# Side-chain changes in a minibinder against Roseimicrobium thioredoxin

The binder covered a surface of Roseimicrobium thioredoxin made up of a short, largely hydrophobic helix, the arginine-bearing loop after it, and a neighbouring stretch containing histidine and cysteine. Most contacts came from helix 1 of the 94-residue binder, with support from helices 2 and 4. All structures and outcomes here came from computational prediction, and none was measured.

Target sequence: MITITDANFEAEVSDSSLPVIVDVWGDHCGSCRAMEPVLKQIATEREGQLKLCKLNLYDAPATGLRFNIRALPTFLFFKEGELVGRHSGTISKDGLLRVGGLL

Starting binder, the first baseline: SLKIRLHLLRVAVRNVLEEILAEEPNEENEELFEEFEEVMEEIEEAFEAGDAEGFSRKMRRLKRLLQRLYRRNPGFRELIERAMERYKEVVEAA

In silico complex, binder last:
Amino acid sequence: MITITDANFEAEVSDSSLPVIVDVWGDHCGSCRAMEPVLKQIATEREGQLKLCKLNLYDAPATGLRFNIRALPTFLFFKEGELVGRHSGTISKDGLLRVGGLL
Amino acid sequence: SLKIRLHLLRVAVRNVLEEILAEEPNEENEELFEEFEEVMEEIEEAFEAGDAEGFSRKMRRLKRLLQRLYRRNPGFRELIERAMERYKEVVEAA
Repeated sequence: MITITDANFEAEVSDSSLPVIVDVWGDHCGSCRAMEPVLKQIATEREGQLKLCKLNLYDAPATGLRFNIRALPTFLFFKEGELVGRHSGTISKDGLLRVGGLL
Repeated sequence: SLKIRLHLLRVAVRNVLEEILAEEPNEENEELFEEFEEVMEEIEEAFEAGDAEGFSRKMRRLKRLLQRLYRRNPGFRELIERAMERYKEVVEAA
């Protein structure tokens, strides 16, 4: 998974030719940790079809503010640089993919 | 900026309360969650309105709630301390 910072968001997310899922997470977040296996499974199953990115909110605060992140984890879905879906909290693999229009 | 620091404080406080509520899902903790949500909303409203006095008063209310949370939840003190650090950063920037 690719790490997103305030500096590389445009290059990695906005300019991506693939659909992008951004996992917005933070330290000491049990529900963020609970989602790690789900994201790992998606990364394996959809390699070459999706770009999975992680954004630590406390390390990329300007981007967090830009997208009004109010809860952790939050998943943002981008297609052709446009935000097309979002979800906060835990969710099943299929549920997460459905939010992003990826099923 | 102060807006960024306030945003990070809001998320940090919510994270603490969600972790506590996940461990101890009861009516008292749900009410506490709602109380913190209300205070954070009021702080944001005062900030957006440029109401410096209202902002200061509501920030002091948040401090008292965080101190209460700290005393009552010894298993979460490290997590609460991180939210308190965010609180201090907001106060210093204001």

## 1. L8->I/E19->R

With L8->I/E19->R, predicted binding was far weaker. Binder L8 had rested against target L57, Y58 and P61, while E19 touched target C29 and hydrogen-bonded to the G30 backbone. The variant could not be placed confidently, so either the altered branching or the charge reversal may have been responsible.

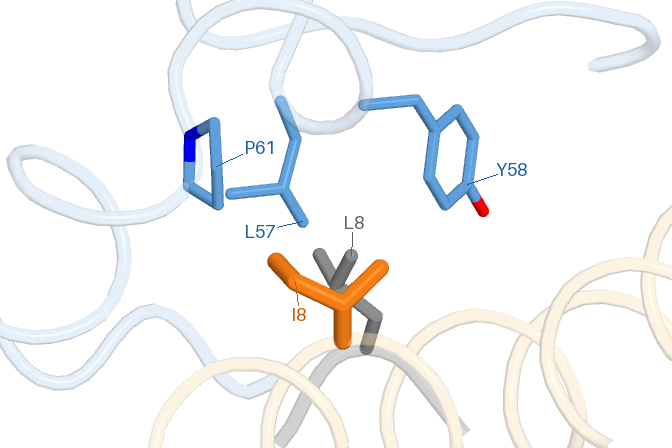
L8->I beside target L57, Y58 and P61, with the old side chain gray, the new one orange and target residues blue. Here and below, any dashes link polar atoms that lie close in one sampled model; only those that persist from model to model count as bonds in the text.

## 2. K3->Y/V11->A

K3->Y/V11->A ranked far lower and gave no reliable pose. Binder K3 had leaned on target L65, and V11 had nestled among target L57, R70 and L72. Alanine may have underfilled that site, although the tyrosine was not tested separately.

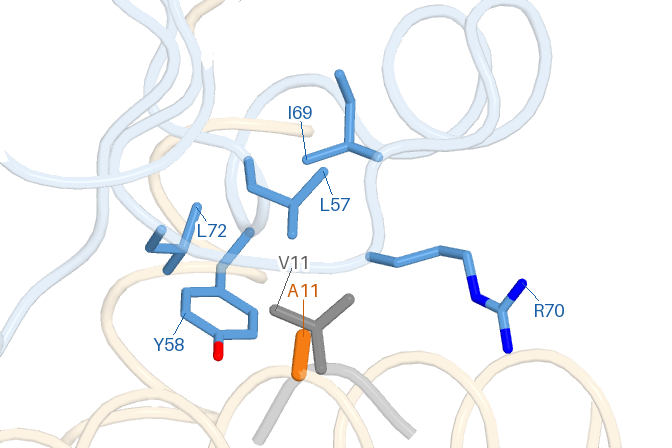
V11->A laid onto the baseline pose, near target L57, R70 and L72.

## 3. I4->L/L79->E/R82->H

Predicted affinity decreased sharply with I4->L/L79->E/R82->H. Binder I4 had contacted target P61, while L79 and R82 lay against target H28, with R82 also hydrogen-bonding to it. Changing both of these histidine partners could have been costly, but the model offered no trustworthy complex to check.

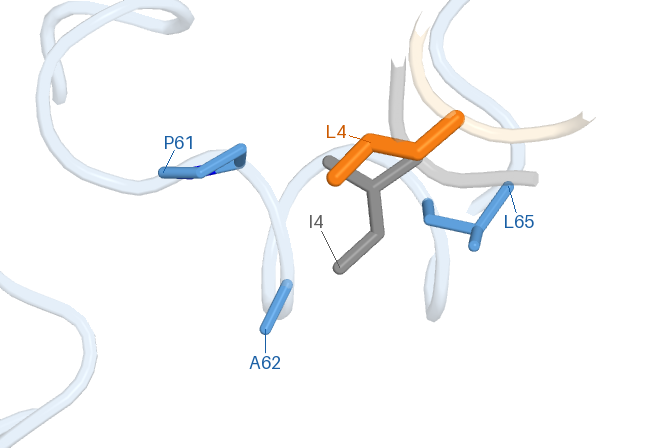
I4->L beside target P61, A62 and L65.

## 4. H7->I/R14->M/R86->F

The predicted effect of H7->I/R14->M/R86->F was negative. Binder H7 had hydrogen-bonded to the backbone of target G64 and I69 and touched L65, N68 and I69. Isoleucine, whose side chain cannot form such bonds, kept only L65.

Binder M14 lost the arginine's contact with target A71, while F86 stayed on target Y58. Binder R82 traded its hydrogen bond to target H28 for one to the D27 backbone and also reached Y58. The lost H7 bonds were a plausible cause, though not an isolated one.

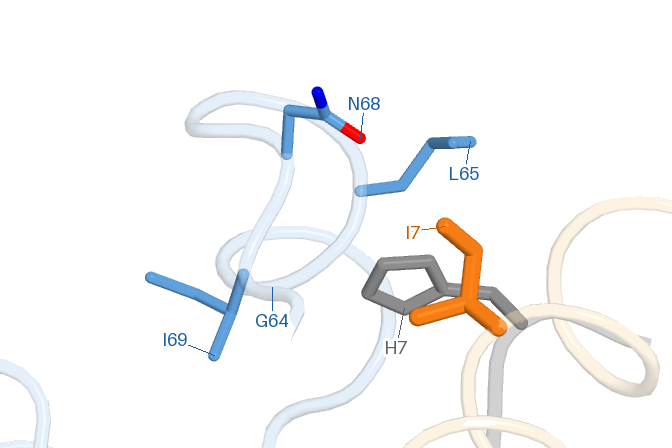
H7->I among target G64, L65, N68 and I69.

## 5. K3->F/A12->L/E18->V

K3->F/A12->L/E18->V ranked lower, and its placement was uncertain. Binder K3 had contacted target L65, whereas A12 only grazed target Y58 and E18 only grazed A71 and L72. Adding hydrophobic side chains at these margins did not help in combination.

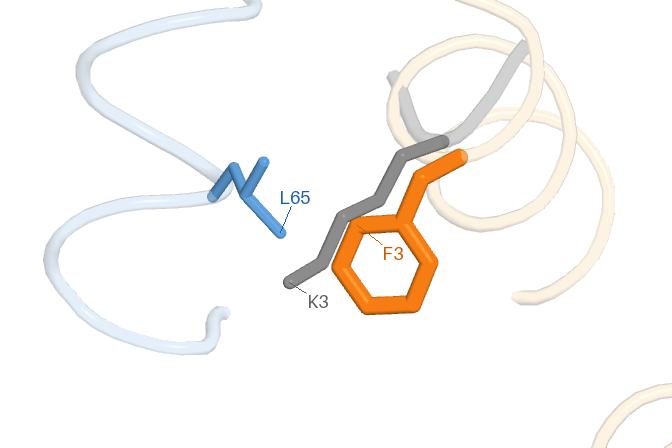
K3->F next to target L65.

## 6. R14->Q/E19->D/L79->H

Predicted binding became much weaker with R14->Q/E19->D/L79->H. The original binder residues had met target A71, C29/G30 and H28, respectively. Aspartate kept the charge at position 19 but may have been too short to reach the G30 backbone. Without a dependable pose, that remained a guess.

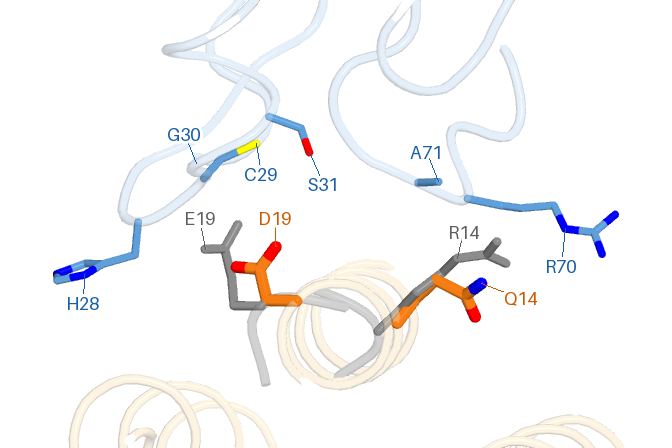
E19->D and R14->Q with target H28, C29, G30, S31, R70 and A71.

## 7. I4->E/Q67->R

I4->E/Q67->R increased predicted affinity and became the baseline. Where binder I4 had touched only target P61, E4 also reached A62 and L65. Glutamate can lay its methylene groups along a hydrophobic edge while leaving its charge in water, which may have suited this spot.

Binder A12 also settled against target Y58, and R82 lost its hydrogen bond to target H28. Binder position 67, in helix 3, had no stable target contact before or after, but its share of the gain could not be separated.

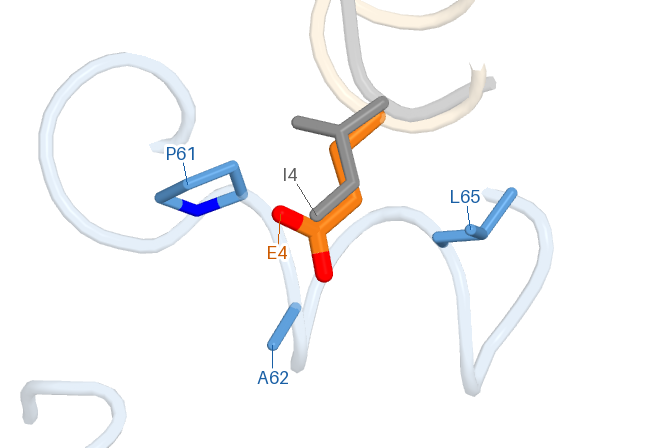
I4->E against target P61, A62 and L65.

## 8. G54->K

For G54->K, the predicted effect was negative. Neither residue at this position in binder helix 3 made a lasting contact with the target, so the contacts did not explain the result.

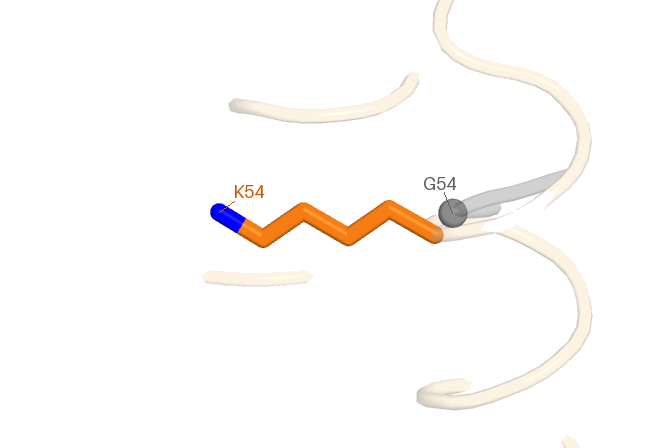
G54->K, with no target residue near enough to be drawn.

## 9. V11->L

V11->L ranked far lower, with no credible pose. This change alone showed how sensitive the site among target L57, R70 and L72 was. Leucine is hydrophobic too, but longer and differently branched, which suggested that valine's shape mattered.

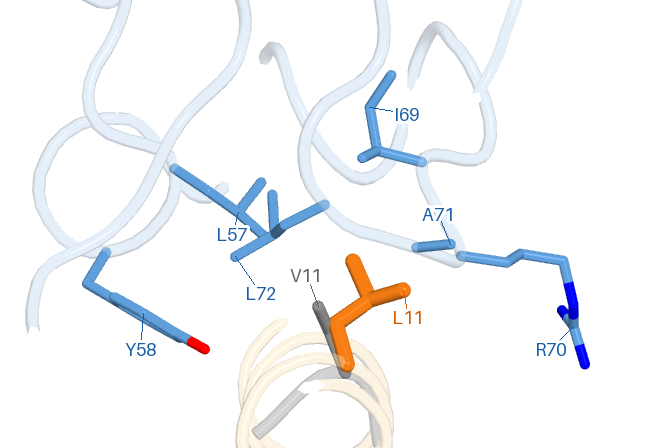
V11->L superimposed on the baseline pose, near target L57, R70 and L72.

## 10. E4->D/V11->G/N15->M

Predicted affinity fell steeply with E4->D/V11->G/N15->M, and the complex was not confidently modelled. Aspartate shortened the binder side chain lying on target P61, A62 and L65, and glycine removed the one facing L57, R70 and L72. Methionine lacked the amide of binder N15, which had hydrogen-bonded to the target H28 backbone. Any of these could have hurt.

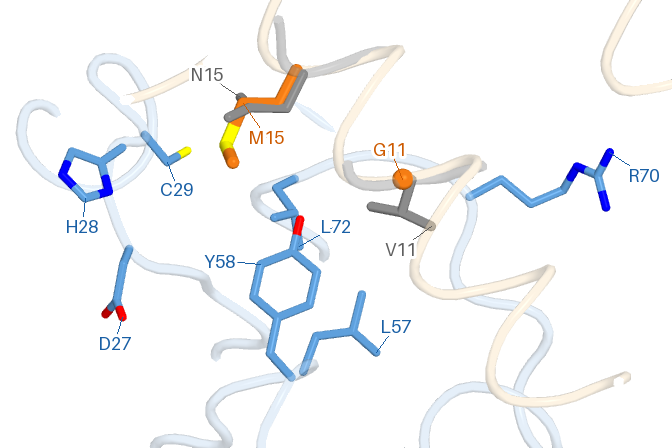
V11->G and N15->M laid onto the baseline pose, near target H28, L57, R70 and L72.

## 11. L79->V

L79->V gave stronger predicted binding and was carried forward. Both residues at this position in binder helix 4 sat against target H28. The smaller side chain may have fitted the ring more comfortably, but the contacts showed no clear reason for the gain.

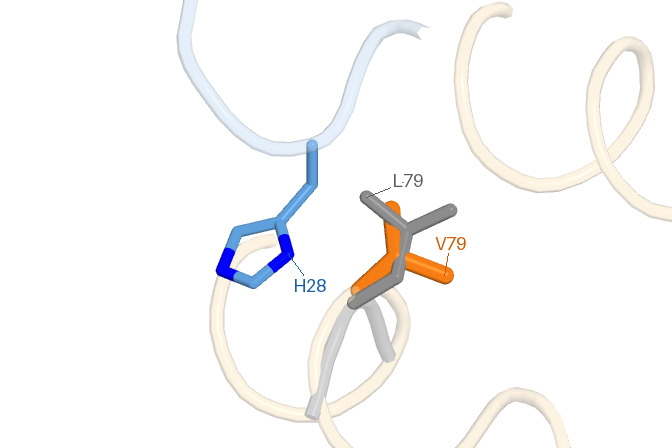
L79->V beside target H28.

## 12. K3->A/R82->F/R86->Y

K3->A/R82->F/R86->Y ranked higher and became the baseline. Binder R82 had by then formed a salt bridge with target D27 while touching H28. F82 gave up that bridge but lay against target D27, H28 and Y58, and binder Y86 kept the contact with Y58.

Binder A3 only brushed target L65, and E78 no longer rested on target H28. Aromatic rings may have suited the histidine and tyrosine surface, though no single change could be credited.

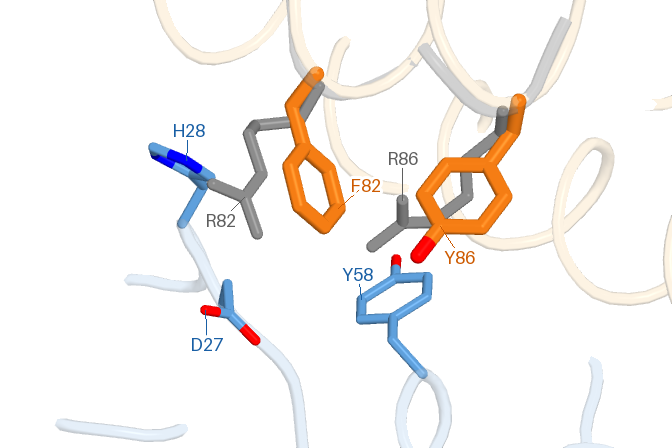
R82->F and R86->Y with target D27, H28 and Y58.

## 13. E4->F/R10->Q/E78->N

The predicted effect of E4->F/R10->Q/E78->N was strongly negative. Binder F4 still covered target P61, A62 and L65, and position 78 stayed marginal to target H28. Binder Q10 lost the contact R10 had made with target R70, and H7 stopped packing against target I69. Removing the like-charge pairing of the arginines might have looked helpful, but their packing may have been worth more.

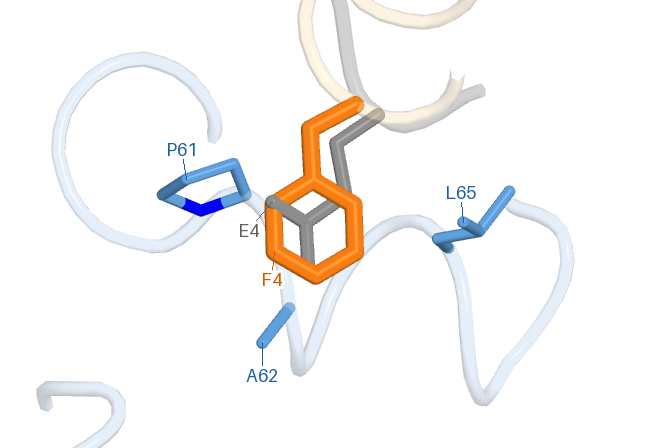
E4->F against target P61, A62 and L65.

## 14. L8->F/R14->Y

With L8->F/R14->Y, predicted binding was much weaker. Binder F8 kept target L57, Y58 and P61 as partners, but Y14 lost target A71 and only skimmed R70. Binder E4, A12 and E19 also lost their packing against target A62, Y58 and C29, respectively. Losses spread along helix 1 suggested that one or both rings had shifted its seating.

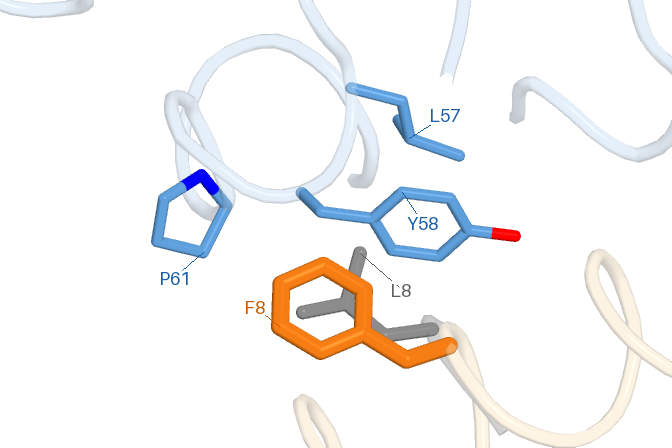
L8->F among target L57, Y58 and P61.

## 15. H7->F/R14->K/E19->R

H7->F/R14->K/E19->R ranked far lower and yielded no convincing pose. Phenylalanine could not reproduce binder H7's hydrogen bonds to the backbone of target G64 and I69. Lysine shortened the side chain that had met target A71, and arginine reversed the charge beside target C29 and G30. Their separate effects were unknown.

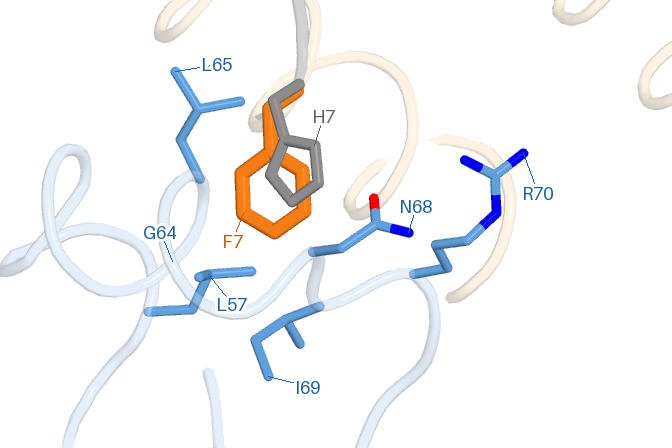
H7->F superimposed on the baseline pose, near target G64, L65, N68 and I69.

## 16. E19->L

E19->L greatly decreased predicted affinity, leaving the pose unresolved. Binder E19 had touched target C29 and hydrogen-bonded to the G30 backbone at the start of a helix, where free amide groups tend to welcome a carboxylate. Leucine could not accept that bond. The earlier arginine and aspartate variants, despite their other changes, were consistent with a need for both charge and reach.

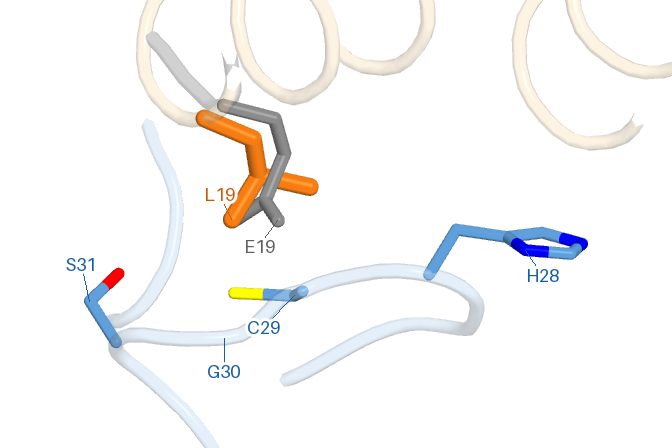
E19->L laid onto the baseline pose, near target H28, C29, G30 and S31.

## The best design and what the target favored

Variant 12 was the best overall, carrying K3->A/I4->E/Q67->R/L79->V/R82->F/R86->Y. It ranked far higher than the start and had a confidently predicted interface.

Final binder: SLAERLHLLRVAVRNVLEEILAEEPNEENEELFEEFEEVMEEIEEAFEAGDAEGFSRKMRRLKRLLRRLYRRNPGFREVIEFAMEYYKEVVEAA

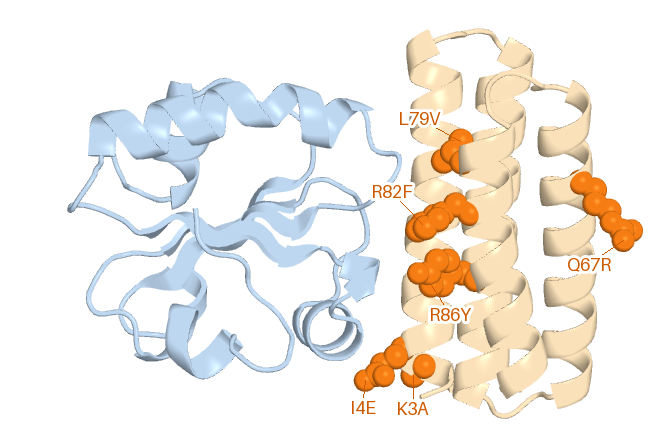
The final complex, with the target pale blue, the binder pale orange and side chains that differ from the start as orange spheres.

The predictions favored a closely fitted helix 1, with binder V11 among target L57, R70 and L72, L8 on L57, Y58 and P61, and E4 along P61, A62 and L65. Polar binder side chains anchored it to the target backbone: H7 to G64 and I69, N15 to H28, and E19 to G30. Binder R10 and R14 lay against target R70 and A71, while E41 and E44 formed salt bridges with R70. On helix 4, the favored combination was V79 with aromatic F82 and Y86 over target H28 and Y58.

The predictions most clearly disfavored leucine at binder positions 11 and 19, along with lysine at 54, away from the interface. Resizing V11 in either direction, or replacing H7, L8, R10, R14 or N15, also accompanied lower rankings, though most of that evidence came from combined changes.